The target is an Immunity protein 45 domain-containing protein from Pseudomonas. Its binding site here is made almost entirely of loops, many of the residues lying near the start of the chain, and the binder is a nanobody (VHH).

Target sequence: MEGVKLVDSLAPAITRGQIFRLPARWPYEEIVEFMVVDIPDEQYGHSIAVASGNKAGLLVVRLPVESCFSGTREISREWLIENWAKWVYPDCPVGNVYLFKQTDVPSNLIER

Starting nanobody: QWQLVESGGGLVQAGGSLRLSCTASGFTFSNYEFAWYRQTAGNEREWVAFITDDGTTYYAKSVKGRFTISRDNAKNTVYLQMNSLKPEDTAVYYCATEPSTDYYDTETHWGQGTPVTVSS

Predicted structure:
């Protein structure tokens, strides 16, 4: 696992396009990635969708408005840590979830 | 290799101001995001402020309106301007950083801290 653990990140808010990488079990692969997506609804905060494997593109959850960092629609990291098992994926303890910030195009594909 | 050095802490009376600095070396500063945390004895570190690589800022409720985080990429320095200080702001203040993307480095880094005391 690379990246910073969700529980150890310095960022107070989790934003659209950021990725969770985590160990998983069937029907996911052994490692699955979820992505924060921006499909706003007046009743909900951000959604989380599967970003990897044969389930990619499927919705994991629409988070409640309580998930929002104060004064924003961004996900509060503290709320997400406290509520991970209830809302996102209880089969992976939140302490094993890795956070990846917005990914740029890999540098080996860009001439420098 | 990696180094964060805080400075600017000290003793100040309530209602006063201090400006903390965090100078970074050993990495490409503009690819990193920065936080200020503070800690009192016997307690967990408390988040204070955060600034992204593009300059977006976030503040804890207890300091919003009084503290301002900023960065100067030319000087590899992050600042915390602390105004209207209260005795409850007394703590050791830590600068911390992590990459804005996953391609360069995946670890968080912490400074050694600078103490701030606000007397009544």
């Amino acid at each position: 696992m690379e990246g910073v653990k969700l529980v150890d990140s310095l960022a107070p808010a989790i934003t659209r396009g950021q990725i969770f990488r985590l160990p998983a079990r069937w029907p996911y692969e052994e490692i699955v990635e979820f992505m924060v997506v921006d499909i706003p609804d007046e009743q909900y905060g951000h959604s989380i969708a599967v970003a990897s494997g044969n389930k990619a593109g499927l919705l994991v959850v629409r988070l409640p408005v309580e998930s929002c960092f104060s004064g924003t629609r961004e996900i509060s990291r503290e709320w997400l840590i406290e509520n991970w098992a209830k809302w996102v994926y209880p089969d992976c303890p939140v302490g094993n979830v890795y956070l990846f910030k917005q990914t740029d195009v890999p540098s080996n594909l860009i001439e420098r | 290799q990696w180094q964060l050095v805080e400075s600017g802490g000290g003793l100040v009376q309530a209602g006063g101001s201090l400006r903390l600095s965090c100078t970074a070396s050993g990495f490409t500063f503009s690819n990193y995001e920065f936080a200020w945390y503070r800690q009192t004895a016997g307690n967990e570190r408390e988040w204070v402020a955060f600034i992204t690589d593009d300059g977006t800022t976030y503040y804890a409720k207890s300091v919003k309106g009084r503290f301002t985080i900023s960065r100067d990429n030319a000087k590899n320095t992050v600042y915390l301007q602390m105004n209207s200080l209260k005795p409850e702001d007394t703590a050791v203040y830590y600068c911390a950083t992590e990459p804005s993307t996953d391609y360069y480095d995946t670890e968080t880094h912490w400074g050694q801290g600078t103490p701030v005391t606000v007397s009544s």

Each chain is numbered sequentially, without an antibody numbering scheme. All structures and binding outcomes here are computed, not measured.

In the starting model, the nanobody surrounds target L10 with A35, Y37, F50, A96, E98, T108 and W110. Its W47, F50 and Y58 cover target P12, while its E33 and E98 form salt bridges with target K101. Each trial mutates the running best nanobody, initially this starting design, and is compared with it.

Trial 1. What does Y58N + A96I do? Y58, in CDR2, lies against target P12, F69 and E74 and hydrogen-bonds to E74. A96, in CDR3, touches target L10.

Prediction: The pair comes out behind and is dropped. The variant cannot be placed reliably on the target. Losing the aromatic ring or crowding target L10 could each be responsible.

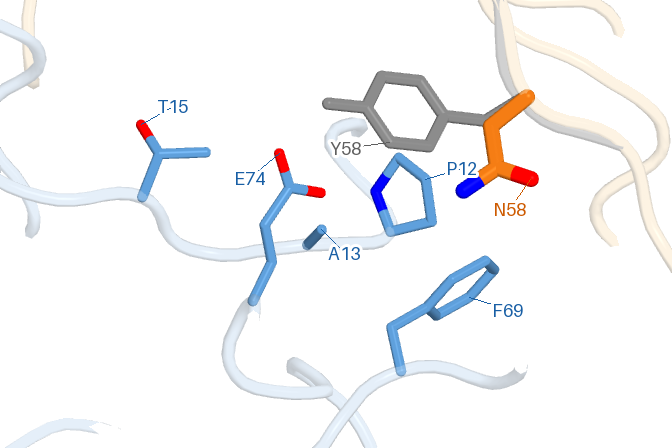
Y58N laid onto the earlier pose, with the old side chain gray, the new one orange, and target P12, A13, T15, F69 and E74 blue. Only one of the repeated predictions is pictured each time, with dashes for its possible hydrogen bonds; the text follows the consensus of the predictions, so the two can differ.

Trial 2. How does E33D fare? E33, in CDR1, forms a salt bridge with target K101.

Prediction: It comes out ahead, and D33 joins the running best. Aspartate makes the same salt bridge, so the contacts alone do not explain the gain. A shorter acid may hold the charge in place with less flexibility to give up.

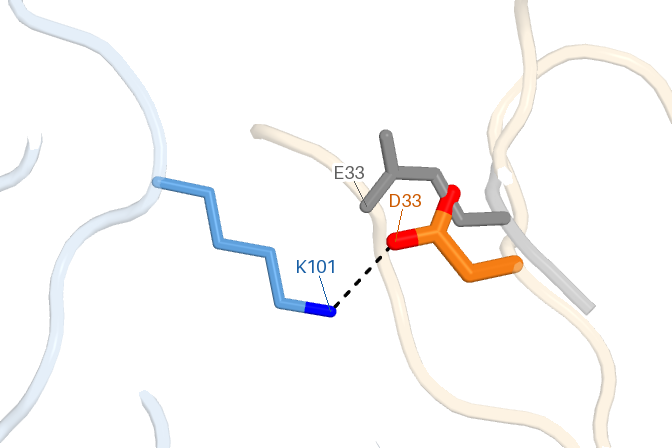
E33D beside target K101.

Trial 3. What happens with Y58F + S100V? Y58 rests on target P12, A13, F69 and E74, with a hydrogen bond to E74. S100, in CDR3, only grazes target K101.

Prediction: This variant falls behind and is not kept. No dependable arrangement of the complex emerges. Phenylalanine lacks the hydroxyl for a bond to target E74, a plausible cost, although the valine may contribute.

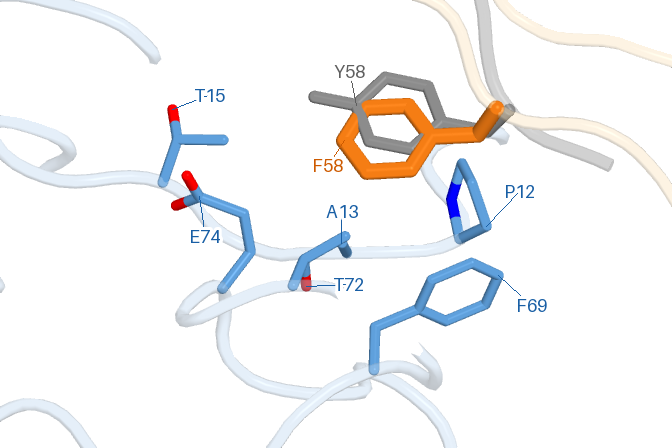
Y58F among target P12, A13, T15, F69, T72 and E74.

Trial 4. What follows from Y104D + T108P, both in CDR3? Y104 brushes target E2, and T108 sits against target L10.

Prediction: The pair moves ahead and is carried forward. The nanobody's D104 has no consistent partner, its P108 keeps the contact with target L10, and its P99 gains a backbone hydrogen bond to target K101. Proline may stiffen the loop in a useful shape, but the two mutations cannot be credited separately.

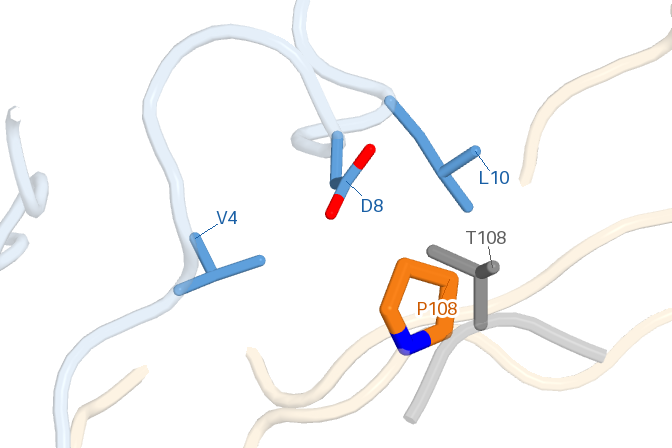
T108P with target V4, D8 and L10.

Trial 5. How does S100Y + T106N compare? S100 has slight contact with target K101, while T106, also in CDR3, leans on target E2 and G3.

Prediction: It lands far behind, and the running best stands. Y100 finds no lasting contact, and N106 only skims target G3, V4, K5 and D8. The nanobody shifts, losing the packing of Y58 on target E74 and of A96 on target L10, along with the salt bridge from E98 to target K101. Changes at the rim seem able to unsettle the center.

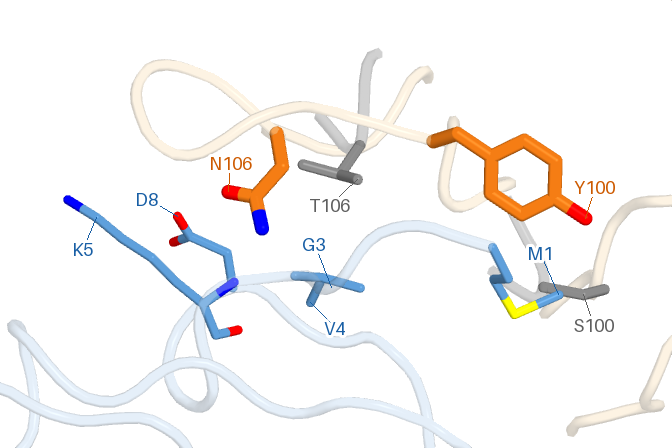
S100Y + T106N with target M1, G3, V4, K5 and D8, the old binder laid onto the new pose.

Trial 6. What is the effect of Y58F + Y103A? Y58 covers the target P12 patch and hydrogen-bonds to target E74. Y103, in CDR3, lies against target D104 and hydrogen-bonds to its backbone.

Prediction: The variant comes out behind and is set aside. F58 still covers target P12, A13 and F69 but loses E74, and A103 just reaches target E2 and G3. The nanobody's P99 and D102 lose their hydrogen bonds to target K101. A second setback involving Y58F suggests that the hydroxyl matters, though neither trial isolates it.

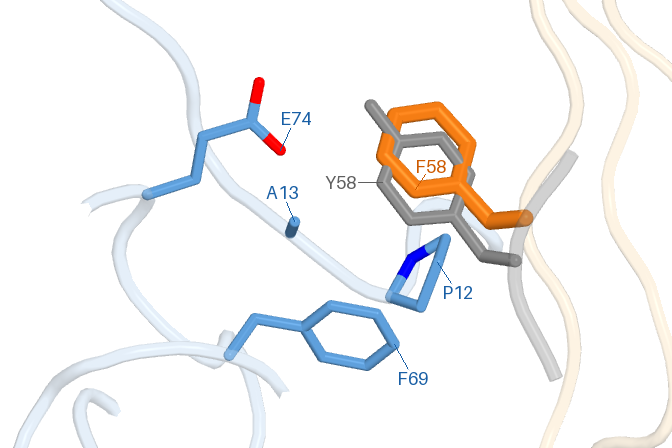
Y58F against target P12, A13, F69 and E74.

Trial 7. What does A96Y do? The methyl group of A96 is part of the pocket around target L10.

Prediction: This single mutation puts the design far behind, so alanine stays. The model finds no trustworthy binding position. The likely reason is that a tyrosine ring takes space the target leucine needs.

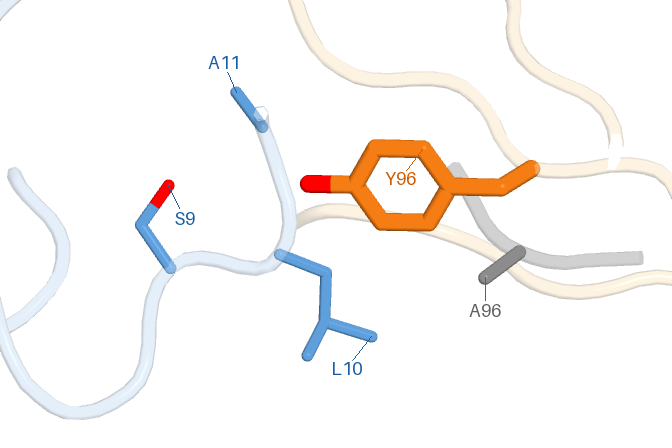
A96Y near target S9, L10 and A11.

Trial 8. And A35L? In the running best, A35 of CDR1 makes only light contact with target L10.

Prediction: Leucine comes out far behind and is rejected, with no reliable placement of the nanobody. Although it is hydrophobic like its intended neighbor, it probably overfills the pocket. A light contact need not mean spare room.

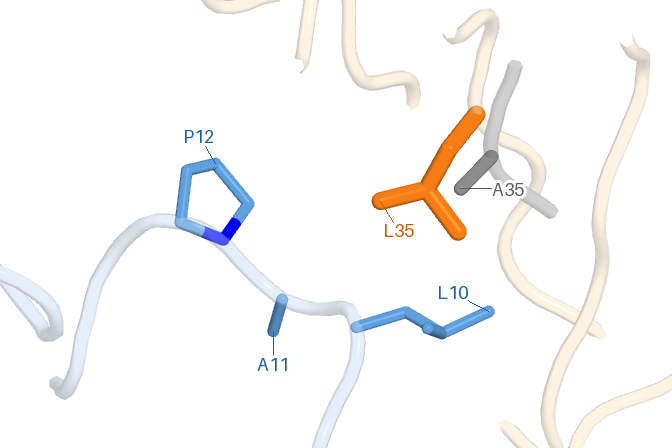
A35L near target L10, A11 and P12.

Trial 9. How does T101R + Y103S fare? T101, in CDR3, grazes target Q102. Y103 touches target D104 and hydrogen-bonds to its backbone.

Prediction: The pair comes out ahead and becomes the running best. R101 forms a salt bridge with target D104, while S103 brushes target E2. The nanobody's P99 and D102 lose their hydrogen bonds to target K101, and its T106 leaves target G3. The new charge pair plausibly outweighs these losses, though the serine may also play a part.

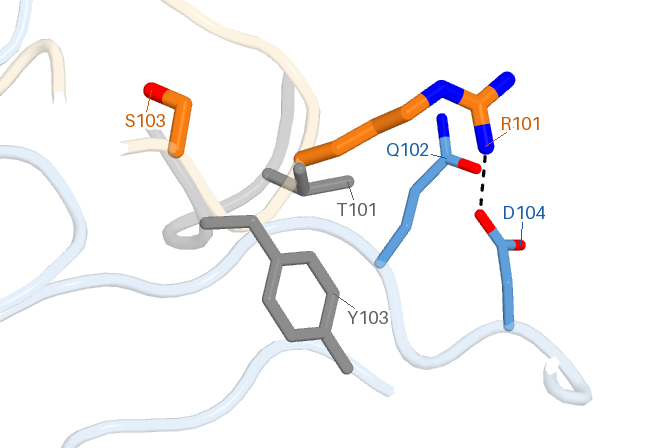
T101R + Y103S with target Q102 and D104, the old binder laid onto the new pose.

Trial 10. What happens with E98Q? E98, in CDR3, contacts target S9, L10 and K101, hydrogen-bonding to S9 and the L10 backbone and forming a salt bridge with K101.

Prediction: Glutamine falls behind, and glutamate is retained. Q98 keeps both hydrogen bonds and the packing on target S9 and L10, but loses target K101. Since the side chains are nearly the same size, the negative charge appears to make the difference.

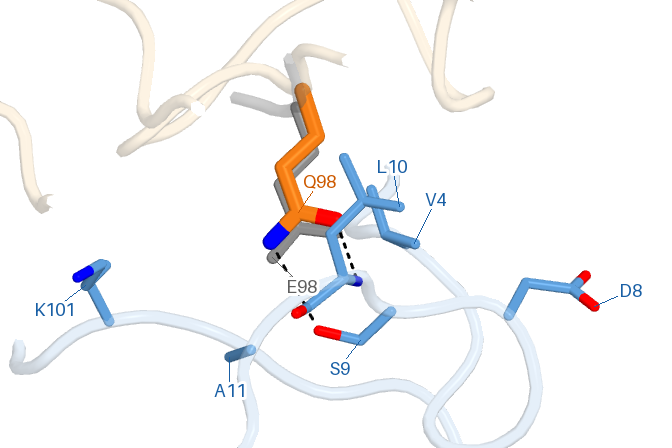
E98Q among target V4, D8, S9, L10, A11 and K101.

Trial 11. Where does Y58K + P108K land? Y58 spans target P12, A13 and F69 and hydrogen-bonds to target E74. P108 now nestles against target V4, D8 and L10.

Prediction: Far behind, so neither lysine is kept. K58 still touches target P12, A13 and F69 and makes a salt bridge with E74. K108 touches target D8 and L10 and hydrogen-bonds to the D8 backbone, but loses V4. The contacts hardly explain so large a drop; perhaps flexible chains fit these surfaces less snugly than rings do.

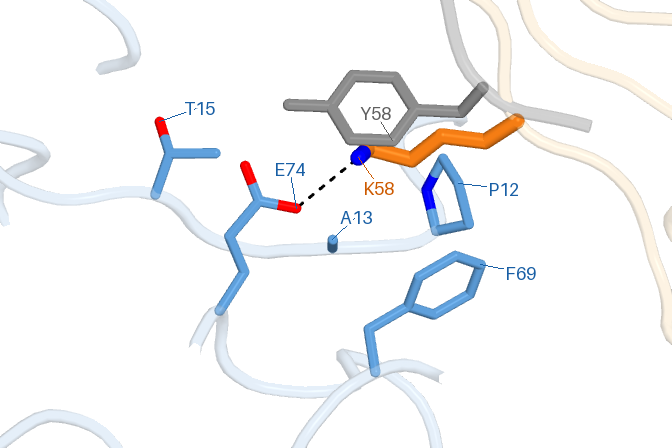
Y58K with target P12, A13, T15, F69 and E74.

Trial 12. What does F50T + S103D do? F50, in CDR2, lies across target L10, A11 and P12, while S103 skims target E2.

Prediction: The variant trails far behind and is discarded. Its position on the target is uncertain. Threonine is probably too small and polar to cover this hydrophobic stretch, and an aspartate near target E2 could add repulsion.

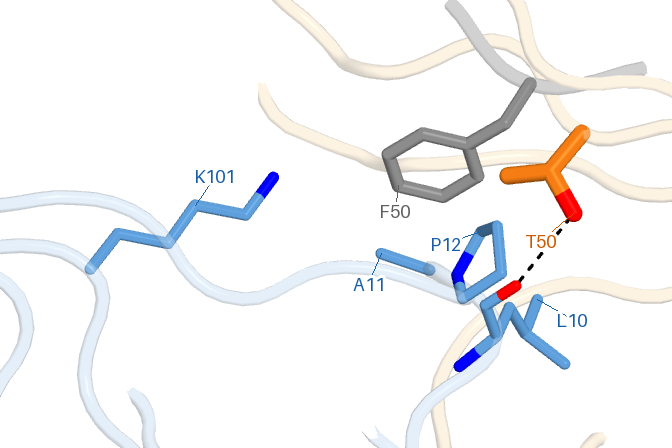
F50T with target L10, A11, P12 and K101.

Trial 13. How does S100A compare? S100 makes glancing contact with target K101 and Q102.

Prediction: It comes out about level, and the running best keeps its serine. Alanine grazes the same two residues, suggesting that the hydroxyl contributes little.

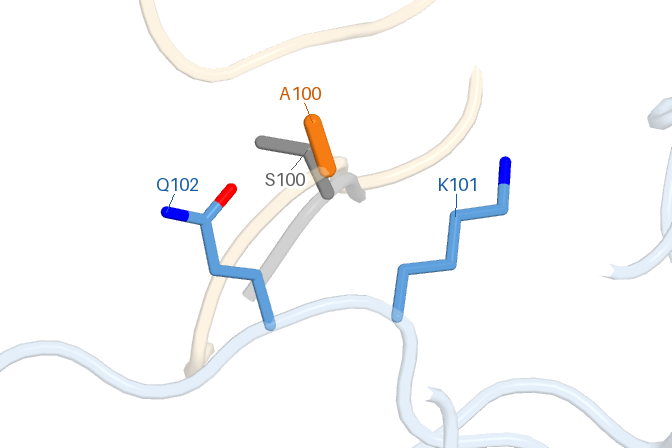
S100A beside target K101 and Q102.

Trial 14. What follows from R101I + P108T? R101 has a salt bridge with target D104, and P108 touches target V4, D8 and L10.

Prediction: This pair ends up behind and is dropped. I101 merely brushes target K101, and T108 touches only target L10. The nanobody's E98 loses its packing and salt bridge with target K101, and its D102 comes close to the likewise negative target D104. Poorer charge pairing and reduced packing may both contribute.

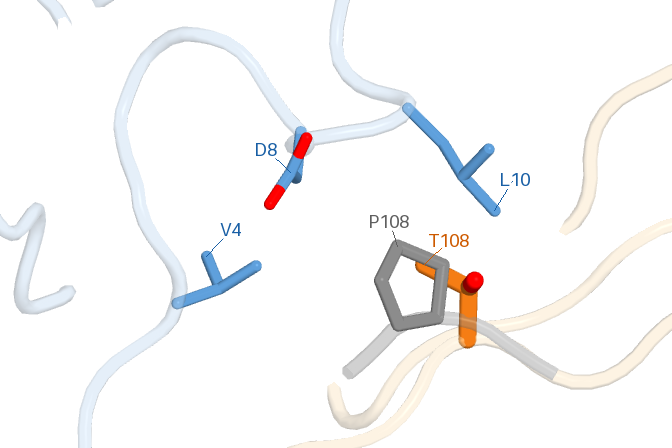
P108T with target V4, D8 and L10.

Trial 15. What is the effect of D33E + F50I? D33 pairs with target K101, and F50 covers target L10, A11 and P12.

Prediction: The design comes out far behind, leaving the running best unchanged. No convincing complex is found. Glutamate was already the less favored acid at position 33, and branched isoleucine may be a poor substitute for a flat ring.

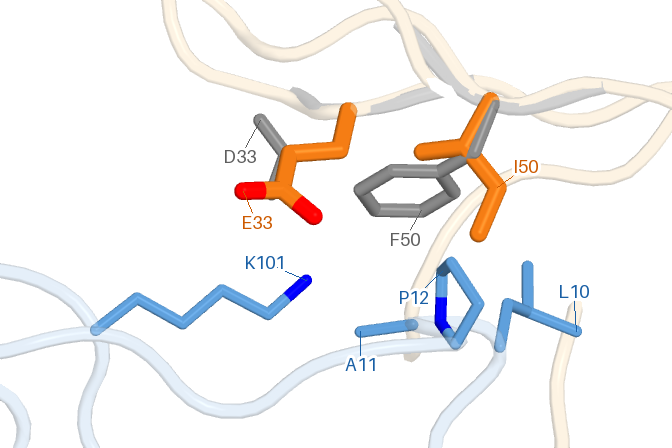
D33E + F50I laid onto the earlier pose, with target L10, A11, P12 and K101.

Trial 16. What does D105M do? D105, in CDR3, has no consistent contact with the target.

Prediction: Methionine comes out ahead and enters the running best. It touches target E2, G3 and V4 only lightly, which offers little explanation. Removing a negative charge in the neighborhood of target E2 may help.

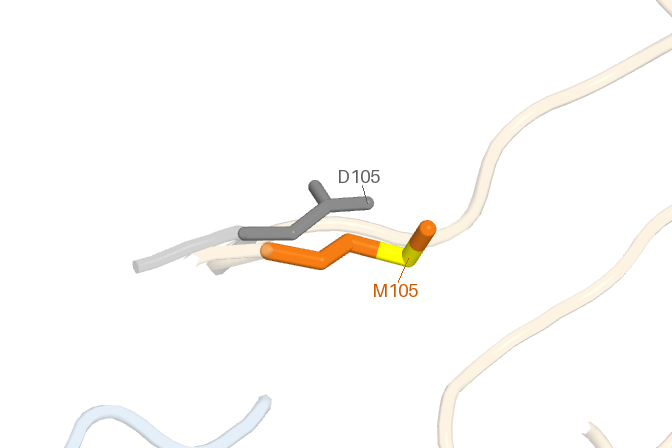
D105M, with no target residue close enough to be drawn.

Trial 17. How does F50M + R101Q fare? F50 rests on target L10, A11 and P12. R101 lies along target Q102 and forms a salt bridge with target D104.

Prediction: The pair falls far behind and is not adopted. The model cannot settle on a binding position. Glutamine cannot make the salt bridge, and methionine lacks the ring's rigid face, so either or both may be responsible.

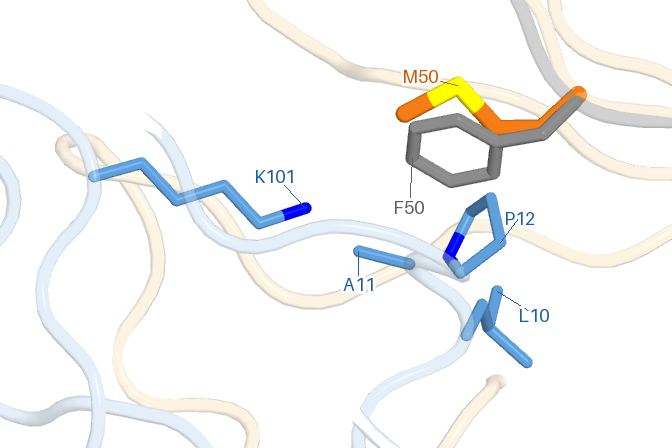
F50M laid onto the earlier pose, with target L10, A11, P12 and K101.

The best design overall is that of trial 16, which carries E33D + T101R + Y103S + Y104D + D105M + T108P and comes out far ahead of the start in the prediction.

Final nanobody: QWQLVESGGGLVQAGGSLRLSCTASGFTFSNYDFAWYRQTAGNEREWVAFITDDGTTYYAKSVKGRFTISRDNAKNTVYLQMNSLKPEDTAVYYCATEPSRDSDMTEPHWGQGTPVTVSS

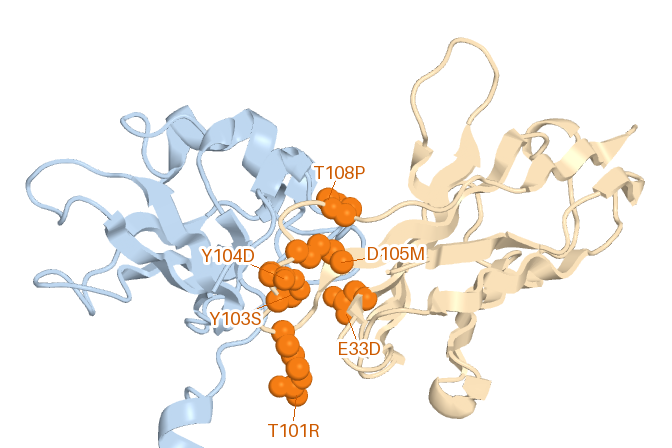
The whole final complex, with the target pale blue, the nanobody pale orange, and side chains that differ from the start as orange spheres.

In this confidently modelled interface, the nanobody encloses target L10 with A35, Y37, F50, A96, E98, P108 and W110. The predictions favor alanine over bulkier residues at 35 and 96. They also favor aromatic cover over target P12, from F50 and Y58 alongside the untested framework residue W47, with Y58 hydrogen-bonding to target E74. Every replacement at 50 or 58 comes out behind, though always with a second mutation.

Around that core, the predictions favor matched charges: aspartate at 33 and glutamate at 98 for target K101, each supported by a single mutation, and arginine at 101 for target D104. The case for that arginine, and for proline at 108, rests on paired mutations. At the nanobody's rim, methionine is preferred to aspartate at 105, and serine or alanine serves at 100. For predicted binding, avoid crowding the pocket for target L10, giving up the rings at 50 and 58, or neutralizing position 98, and do not assume that a new salt bridge makes up for a change in shape.